Fitting a nanobody to the endoribonuclease MazF1

The site on MazF1 from Rugosimonospora posed a problem of mixed chemistry. Its strands and loops placed greasy valine, leucine, methionine and tryptophan side chains close to several arginines. A binder had to cover the nonpolar surface without burying charged groups that lacked a partner.

The target sequence was: MVTGAARRGDAGGGPRSAEVRPISGRRSPHPRRGQVYWLDVPGVGRRPWLIVSADEINRTAELDHVVAVRVSTADRRRHLPTVVALGPGEPLSGSVLAGTVMQVRRDRFVELAGTLSPDVMSSVDIALRETLGLR

The starting nanobody was: QVQLVESGGRLVQTGGSLRLSCAASGDTFSLFLVGWFRQAPGKEREFVAAIFWSDDSTYYADSVAGRFTISRDNAKNTVALQMNSLKPEDTAIYYCAAVGLGSTDLRYLYWGQGTQVTVSS

Backbone model:
Amino acid sequence: MVTGAARRGDAGGGPRSAEVRPISGRRSPHPRRGQVYWLDVPGVGRRPWLIVSADEINRTAELDHVVAVRVSTADRRRHLPTVVALGPGEPLSGSVLAGTVMQVRRDRFVELAGTLSPDVMSSVDIALRETLGLR
Amino acid sequence: QVQLVESGGRLVQTGGSLRLSCAASGDTFSLFLVGWFRQAPGKEREFVAAIFWSDDSTYYADSVAGRFTISRDNAKNTVALQMNSLKPEDTAIYYCAAVGLGSTDLRYLYWGQGTQVTVSS
Repeated sequence: MVTGAARRGDAGGGPRSAEVRPISGRRSPHPRRGQVYWLDVPGVGRRPWLIVSADEINRTAELDHVVAVRVSTADRRRHLPTVVALGPGEPLSGSVLAGTVMQVRRDRFVELAGTLSPDVMSSVDIALRETLGLR
Repeated sequence: QVQLVESGGRLVQTGGSLRLSCAASGDTFSLFLVGWFRQAPGKEREFVAAIFWSDDSTYYADSVAGRFTISRDNAKNTVALQMNSLKPEDTAIYYCAAVGLGSTDLRYLYWGQGTQVTVSS
């Protein structure tokens, strides 16, 4: 009767991660740190955002928001310590703009684009410390 | 709390050029995205162009791409819309609008009063 939801209609990465499911009636799984999601920005169109909040925050259902940064698909400002270039093998090309820290409502995330590699996320961690003035 | 004030709208001939300006004041360090929208009589408001505050990336509606340029003056917290090769269908009230960093749903919550652009045949 009940089958694993992750196997129906929306295969993912992951572990099972990343893919989404369907469809109506289901509550969204929480986004995870390191995942890139597409969001619709009014007028501009669909743009990618990287989840950077801790997974303890991401799974806390009482919080309507997670913390994310922009991913620019253009190759801009690579010299800044807050910008992390995305190399081959990542789900997107472009750069993570770690200086663009903001809260985003969970219900704004339309579709998972992919998960950044651990190596890139290590560089993102450094760029976030630069953004926030942390040692 | 951000206030936006547009200026520069006027009557111009087809083929002419016009530069609109949007002055932002208040908590402008909290801006995320600034854009221009327009509304012609009897039409829905439509997107024209936008610029991201963080990296100056720009985006344009197809109807204006190549003719309009959005830019930011870093020293003055102003955003400009340079409008070239104007056509009668560009006639509208032009609104400056902004998304702030506190807008967790990425909506344009700050709007100017609008400036009228009229392009005569």

All structures and outcomes described here were computed from models of the interface, and none was measured. Numbering runs sequentially along each chain and follows no antibody scheme. Residues of MazF1 are marked as the target's, and all others belong to the binder.

In the starting model, F32 of CDR1 lay against target W49, R70 and M102. In CDR2, D55 formed a salt bridge with target R70, while CDR3 stretched from target P42 to target R108. Each step altered the best design so far, called the template.

The first step combined Y59V in CDR2 with T104W in CDR3. Benchmarked against the template, the variant ranked far lower for predicted binding and was set aside. Valine still touched target V44 but lost the tyrosine's packing and hydrogen bond with target R47. Tryptophan exchanged a hydrogen bond to target H65 for one to target Q103. Either change could have been responsible.

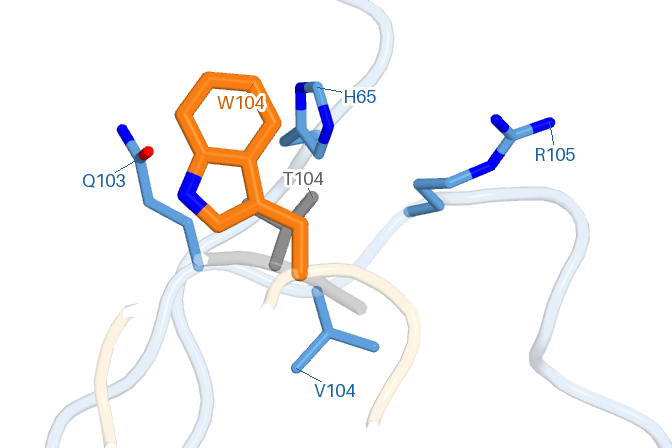
T104W is shown near target H65, Q103 and R105, with the old side chain gray, the new one orange and target residues blue. Each close-up shows one of several predicted models, with close polar atoms joined by dashes; some don't hold up in repeat predictions, and the text doesn't count them.

The F32L and L106V substitutions together enhanced predicted affinity, and both entered the template. L32 kept target W49 and M102, gave up target R70 and reached target T100. In CDR3, V106 moved from target L39 and M102 to target V41 and W49. Smaller aliphatic side chains may have fitted this nonpolar patch more comfortably, although their contributions could not be separated.

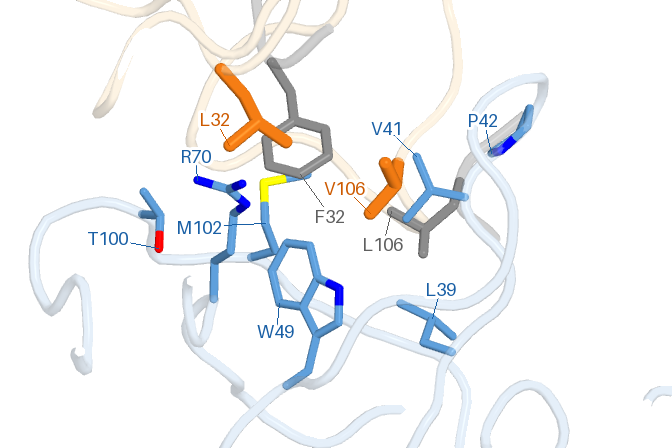
L106V and F32L are shown with target L39, V41, W49 and M102.

The next pair, S103G and Y108Q in CDR3, greatly weakened the predicted interaction and was dropped. No reliable binding geometry emerged. S103 had only grazed target M102 and Q103, whereas Y108 had rested on target P42 and hydrogen-bonded to its backbone. Glutamine offered no ring to lay against proline, and glycine may have loosened the loop.

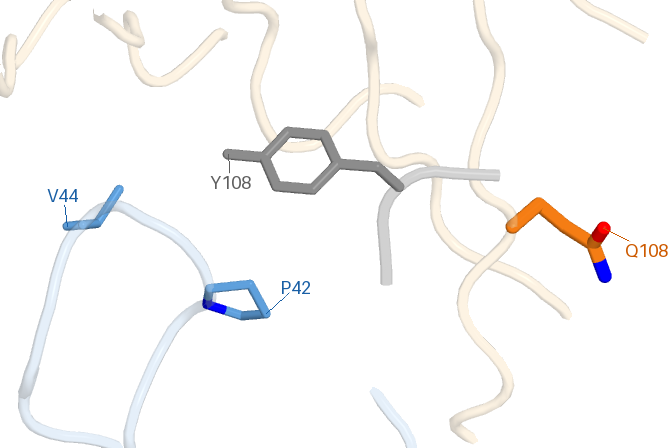
Y108Q is shown near target P42 and V44, with the variant laid onto the earlier pose.

Under D55Y and T104L, predicted affinity fell steeply, and the template stood. The variant could not be placed with confidence. D55 had paired with target R70 and hydrogen-bonded to target S72, while T104 had touched target H65. Tyrosine removed the charge needed for that salt bridge, a plausible cost, though leucine may have contributed.

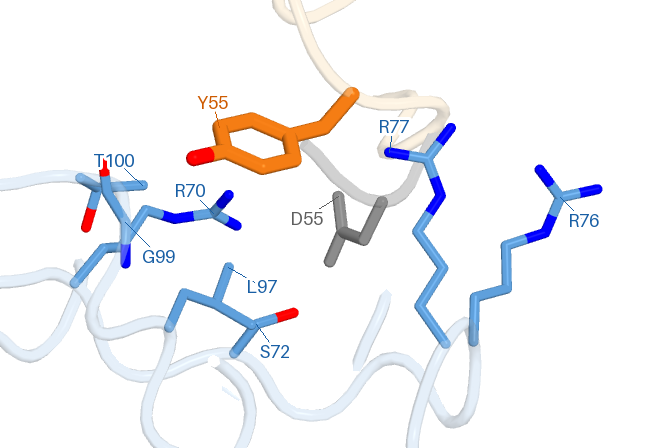
D55Y is shown among target R70, S72, R76 and L97.

Compared with the template, the L32I and S103G variant ranked far lower for modelled binding and was discarded. Of the leucine's partners, target W49, T100 and M102, isoleucine retained only the last, perhaps because it branches closer to the backbone. G103 merely brushed target Q103. Nearby, D105 lost its hydrogen bonds to the target backbone, and a new salt bridge to target R108 evidently did not compensate.

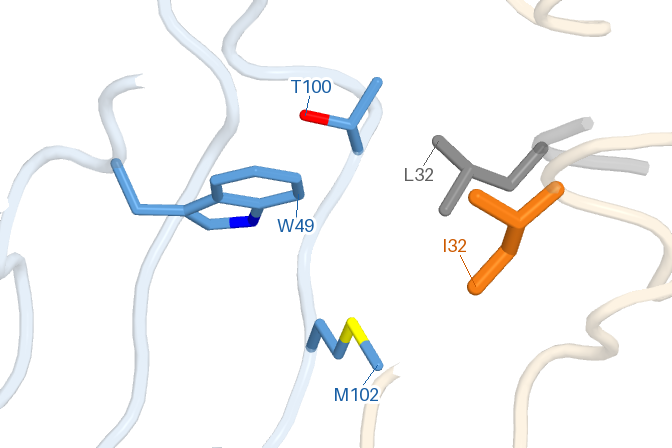
L32I is shown beside target W49, T100 and M102.

The CDR2 substitutions F52Y and D55Q sharply reduced predicted affinity and were not kept. The modelled arrangement was too uncertain to assign new contacts. Both original residues had engaged target R70, F52 through its ring and D55 through its charge. Adding a hydroxyl to one and neutralizing the other may have disturbed that shared grip.

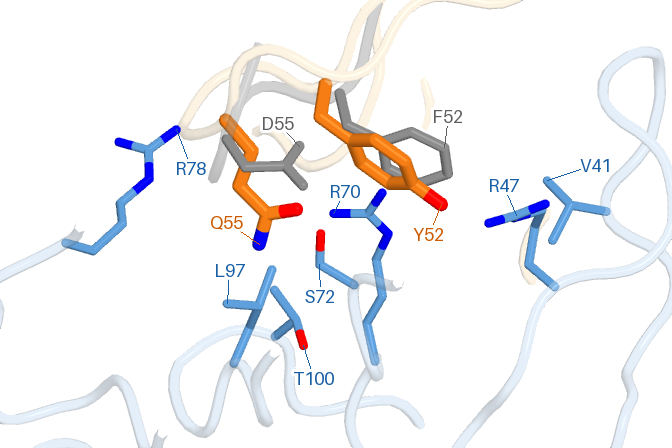
D55Q and F52Y are shown around target R47, R70 and S72, with the variant laid onto the earlier pose.

Together, V99I and D105E in CDR3 strengthened the predicted interaction, and both joined the template. V99 had skimmed target M102, and I99 lay just as lightly near target V41 and P42. E105 stayed against target R105 and traded the aspartate's backbone-directed hydrogen bonds for one involving target R108. T104 also regained a backbone pairing with target R105 that had been lost in the second step. The longer side chains may have reseated the loop, but neither was tested alone.

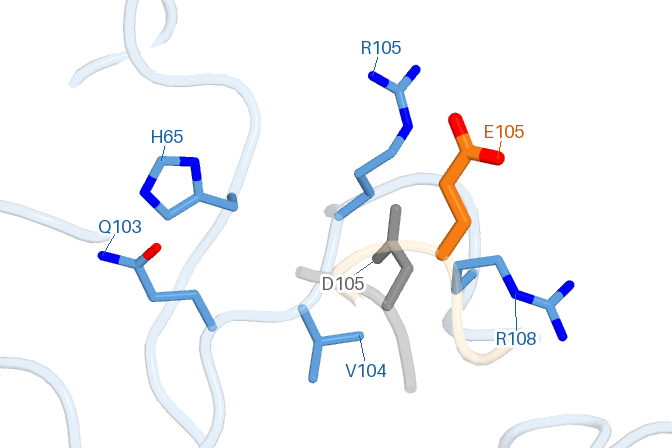
D105E is shown with target Q103, R105 and R108.

With S54D in CDR2, predicted affinity moved upward, and the change was carried forward. Serine had hydrogen-bonded to target R70. Aspartate formed a salt bridge there, hydrogen-bonded to target T100 and lay against target L97, while a backbone hydrogen bond shifted from target R77 to R78. A second carboxylate at target R70 apparently outweighed the loss of a salt bridge between D56 and target R77. Here the gain belonged to a single change.

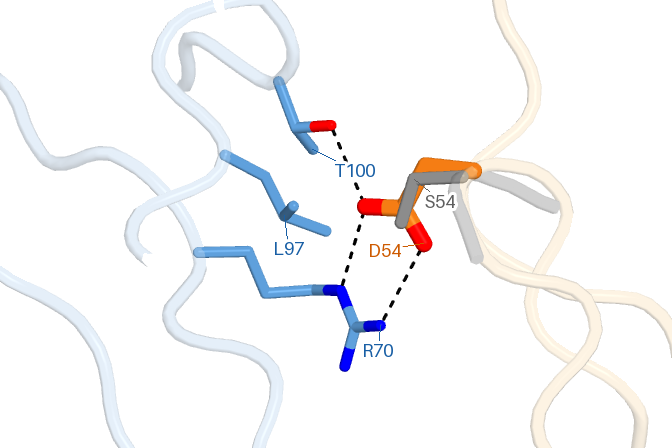
S54D is shown beside target R70, L97 and T100.

Set against this template, the D54Y and Y108E variant ranked far lower for predicted binding and was rejected. Its position on the target was unresolved. Tyrosine removed the newly added carboxylate, and glutamate removed the ring that had covered target P42, so two separate footholds were probably compromised at once.

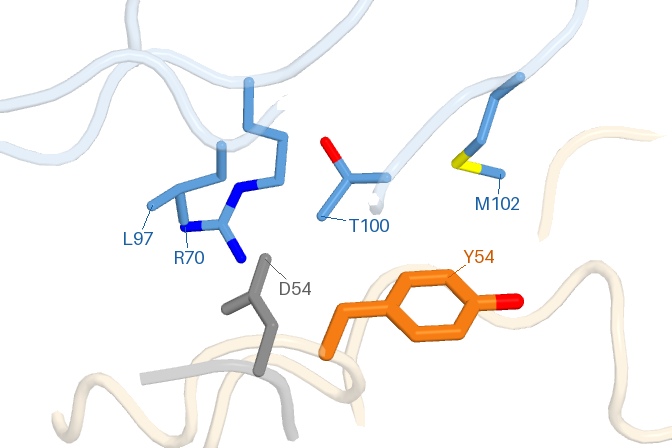
D54Y is shown with target R70, L97, T100 and M102.

The L32W and Y59E substitutions greatly reduced predicted affinity and shifted the binder, so the template was retained. W32 added target V41 and R70 to the leucine's partners, target W49 and M102. E59 kept target V44 but replaced the tyrosine's packing and hydrogen bond at target R47 with a salt bridge. Complementary charge alone did not secure a better fit.

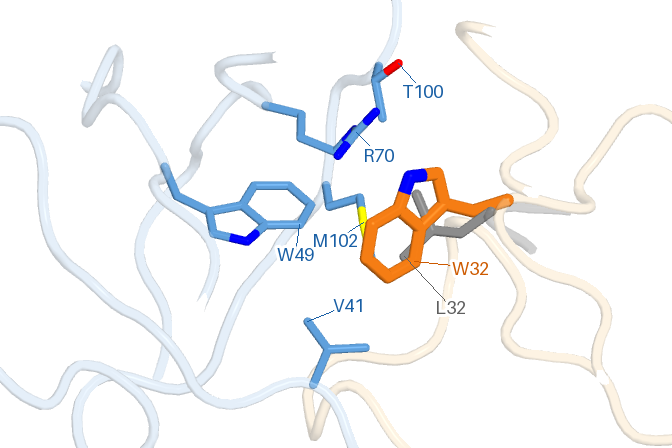
L32W is shown among target V41, W49, R70 and M102, with the old binder laid onto the new pose.

In combination, F52S and Y108F weakened the predicted interaction severely and were abandoned. The binder again shifted. Serine scarcely reached target R70, where the phenyl ring had rested. F108, lacking a hydroxyl, lost the hydrogen bond to target P42 and only grazed that residue, which suggested that the hydroxyl had helped hold the ring in place.

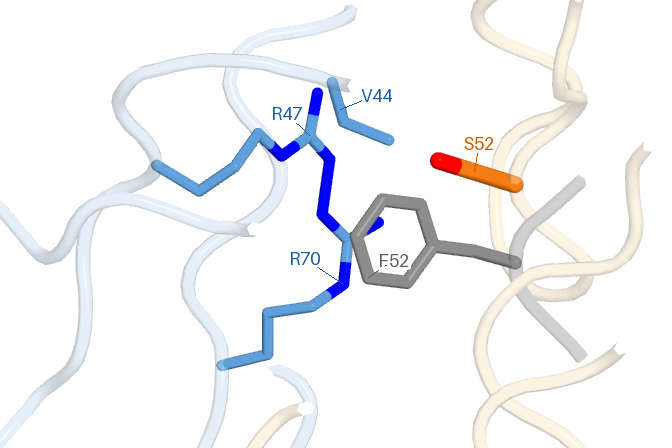
F52S is shown near target V44, R47 and R70.

Under F52W and T104I, modelled affinity moved downward, and neither was adopted. W52 preserved the contact with target R70 and added target V41. I104 made a backbone hydrogen bond with target H65 but lost the threonine's packing on target H65 and Q103 and its backbone pairing with target R105. The retained aromatic contact may explain why this decline was milder than the others involving position 52.

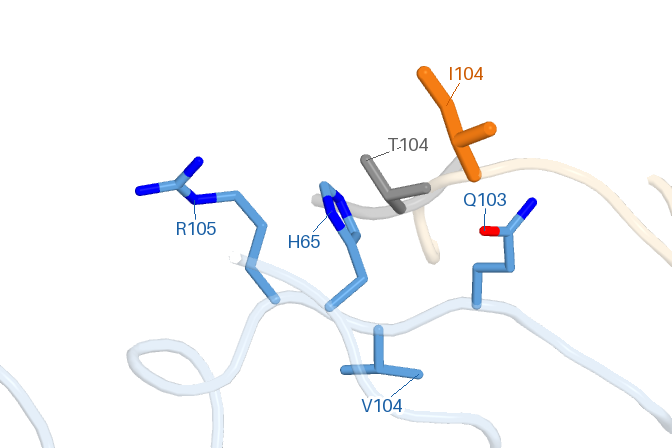
T104I is shown with target H65, Q103, V104 and R105.

Relative to the template, the D54P and D55E variant ranked far lower for expected binding and was set aside. Proline gave up the salt bridge and hydrogen bonds of D54, barely reaching target L97 and T100. E55 still paired with target R70 but lost its hydrogen bonds to target S72 and R76. Keeping one negative charge was apparently insufficient without the surrounding geometry.

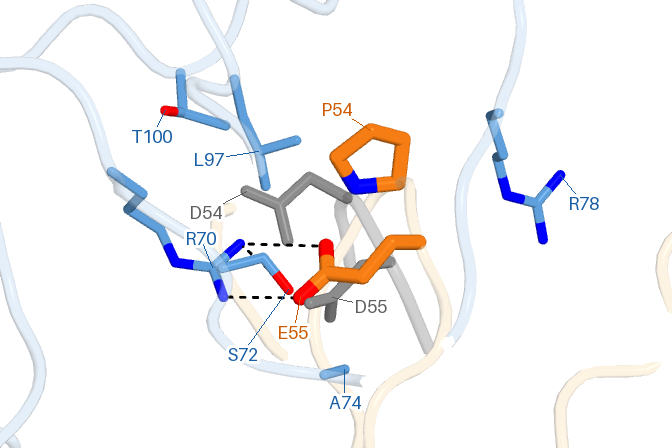
D55E and D54P are shown near target R70, S72, L97 and T100.

The D55Q and T104E substitutions markedly reduced predicted affinity and were discarded. Q55 kept the hydrogen bond to target S72 but lost the salt bridge to target R70. E104 touched only target H65, surrendering target Q103 and R105. The total negative charge was unchanged, suggesting that its placement mattered.

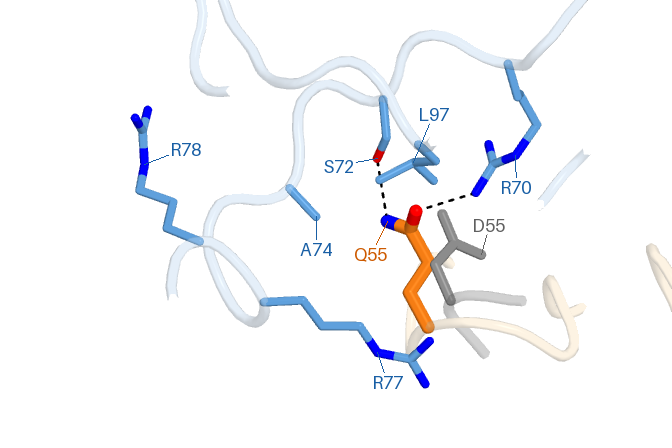
D55Q is shown among target R70, S72, R77 and L97.

The pairing of F52E with T58W in CDR2 greatly weakened the predicted interaction and was not retained. No dependable model of the complex resulted. T58 had made no steady contact, so its contacts offered no explanation. Glutamate removed the ring beside target R70 and may have crowded a third carboxylate next to D54 and D55.

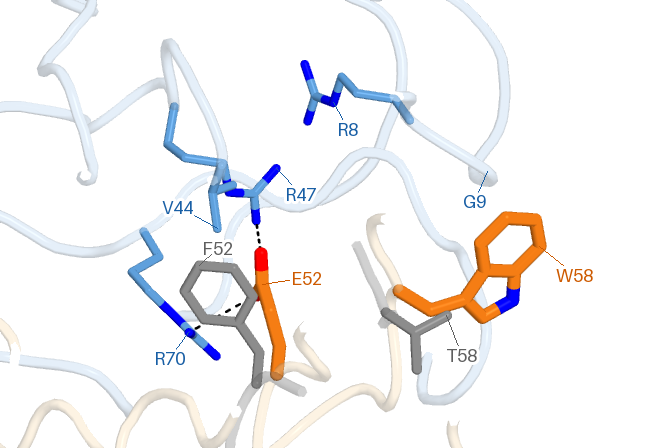
F52E and T58W are shown with target V44, R47 and R70.

With L32W alone, predicted affinity declined, and the template was unchanged. Tryptophan again reached target V41 and R70 as well as target W49 and M102. However, D54 lost target L97 and T100, and D55 lost its backbone hydrogen bond to target R76. The bulky ring seemingly gained contacts at the expense of CDR2. This decline was smaller than that with Y59E included, implying that Y59E had carried its own cost.

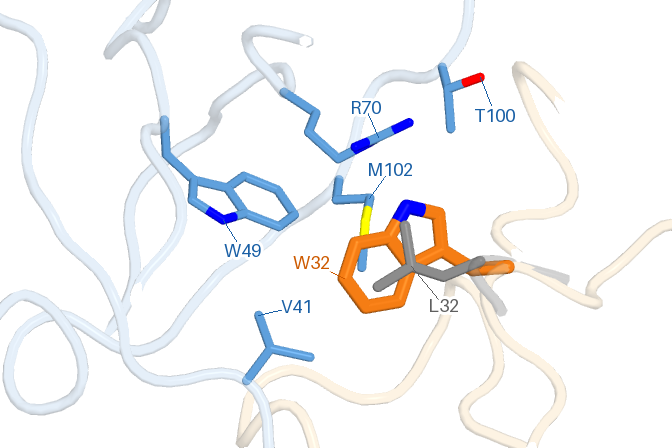
L32W is shown beside target V41, W49, R70 and M102.

The best design overall thus carried F32L, S54D, V99I, D105E and L106V. It ranked far above the starting nanobody for predicted binding, and its interface was modelled with confidence.

Its sequence was: QVQLVESGGRLVQTGGSLRLSCAASGDTFSLLLVGWFRQAPGKEREFVAAIFWDDDSTYYADSVAGRFTISRDNAKNTVALQMNSLKPEDTAIYYCAAIGLGSTEVRYLYWGQGTQVTVSS

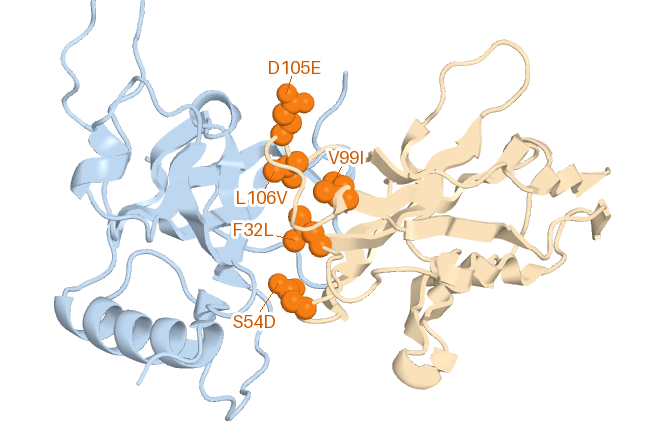
The final complex is shown with the target pale blue, the binder pale orange and side chains that differ from the start as orange spheres.

For this target, the predictions favored short acidic side chains at binder positions 54 and 55, both pairing with target R70, with F52 supplying an aromatic face alongside. They favored moderate aliphatic side chains over the nonpolar patch, with L32 on target W49 and M102, L101 on target M102 and V106 on target L39. Tyrosines at 59 and 108 combined packing with hydrogen bonding at target R47 and P42, respectively, while T104 and E105 held CDR3 against the stretch from target Q103 to R108.

The predictions argued against tryptophan at 32, and against designs that removed either aspartate, stripped the ring from 52, put glycine at 103, or replaced T104 or either tyrosine. Only S54D and L32W were tested singly, so the other preferences remained inferences from paired changes.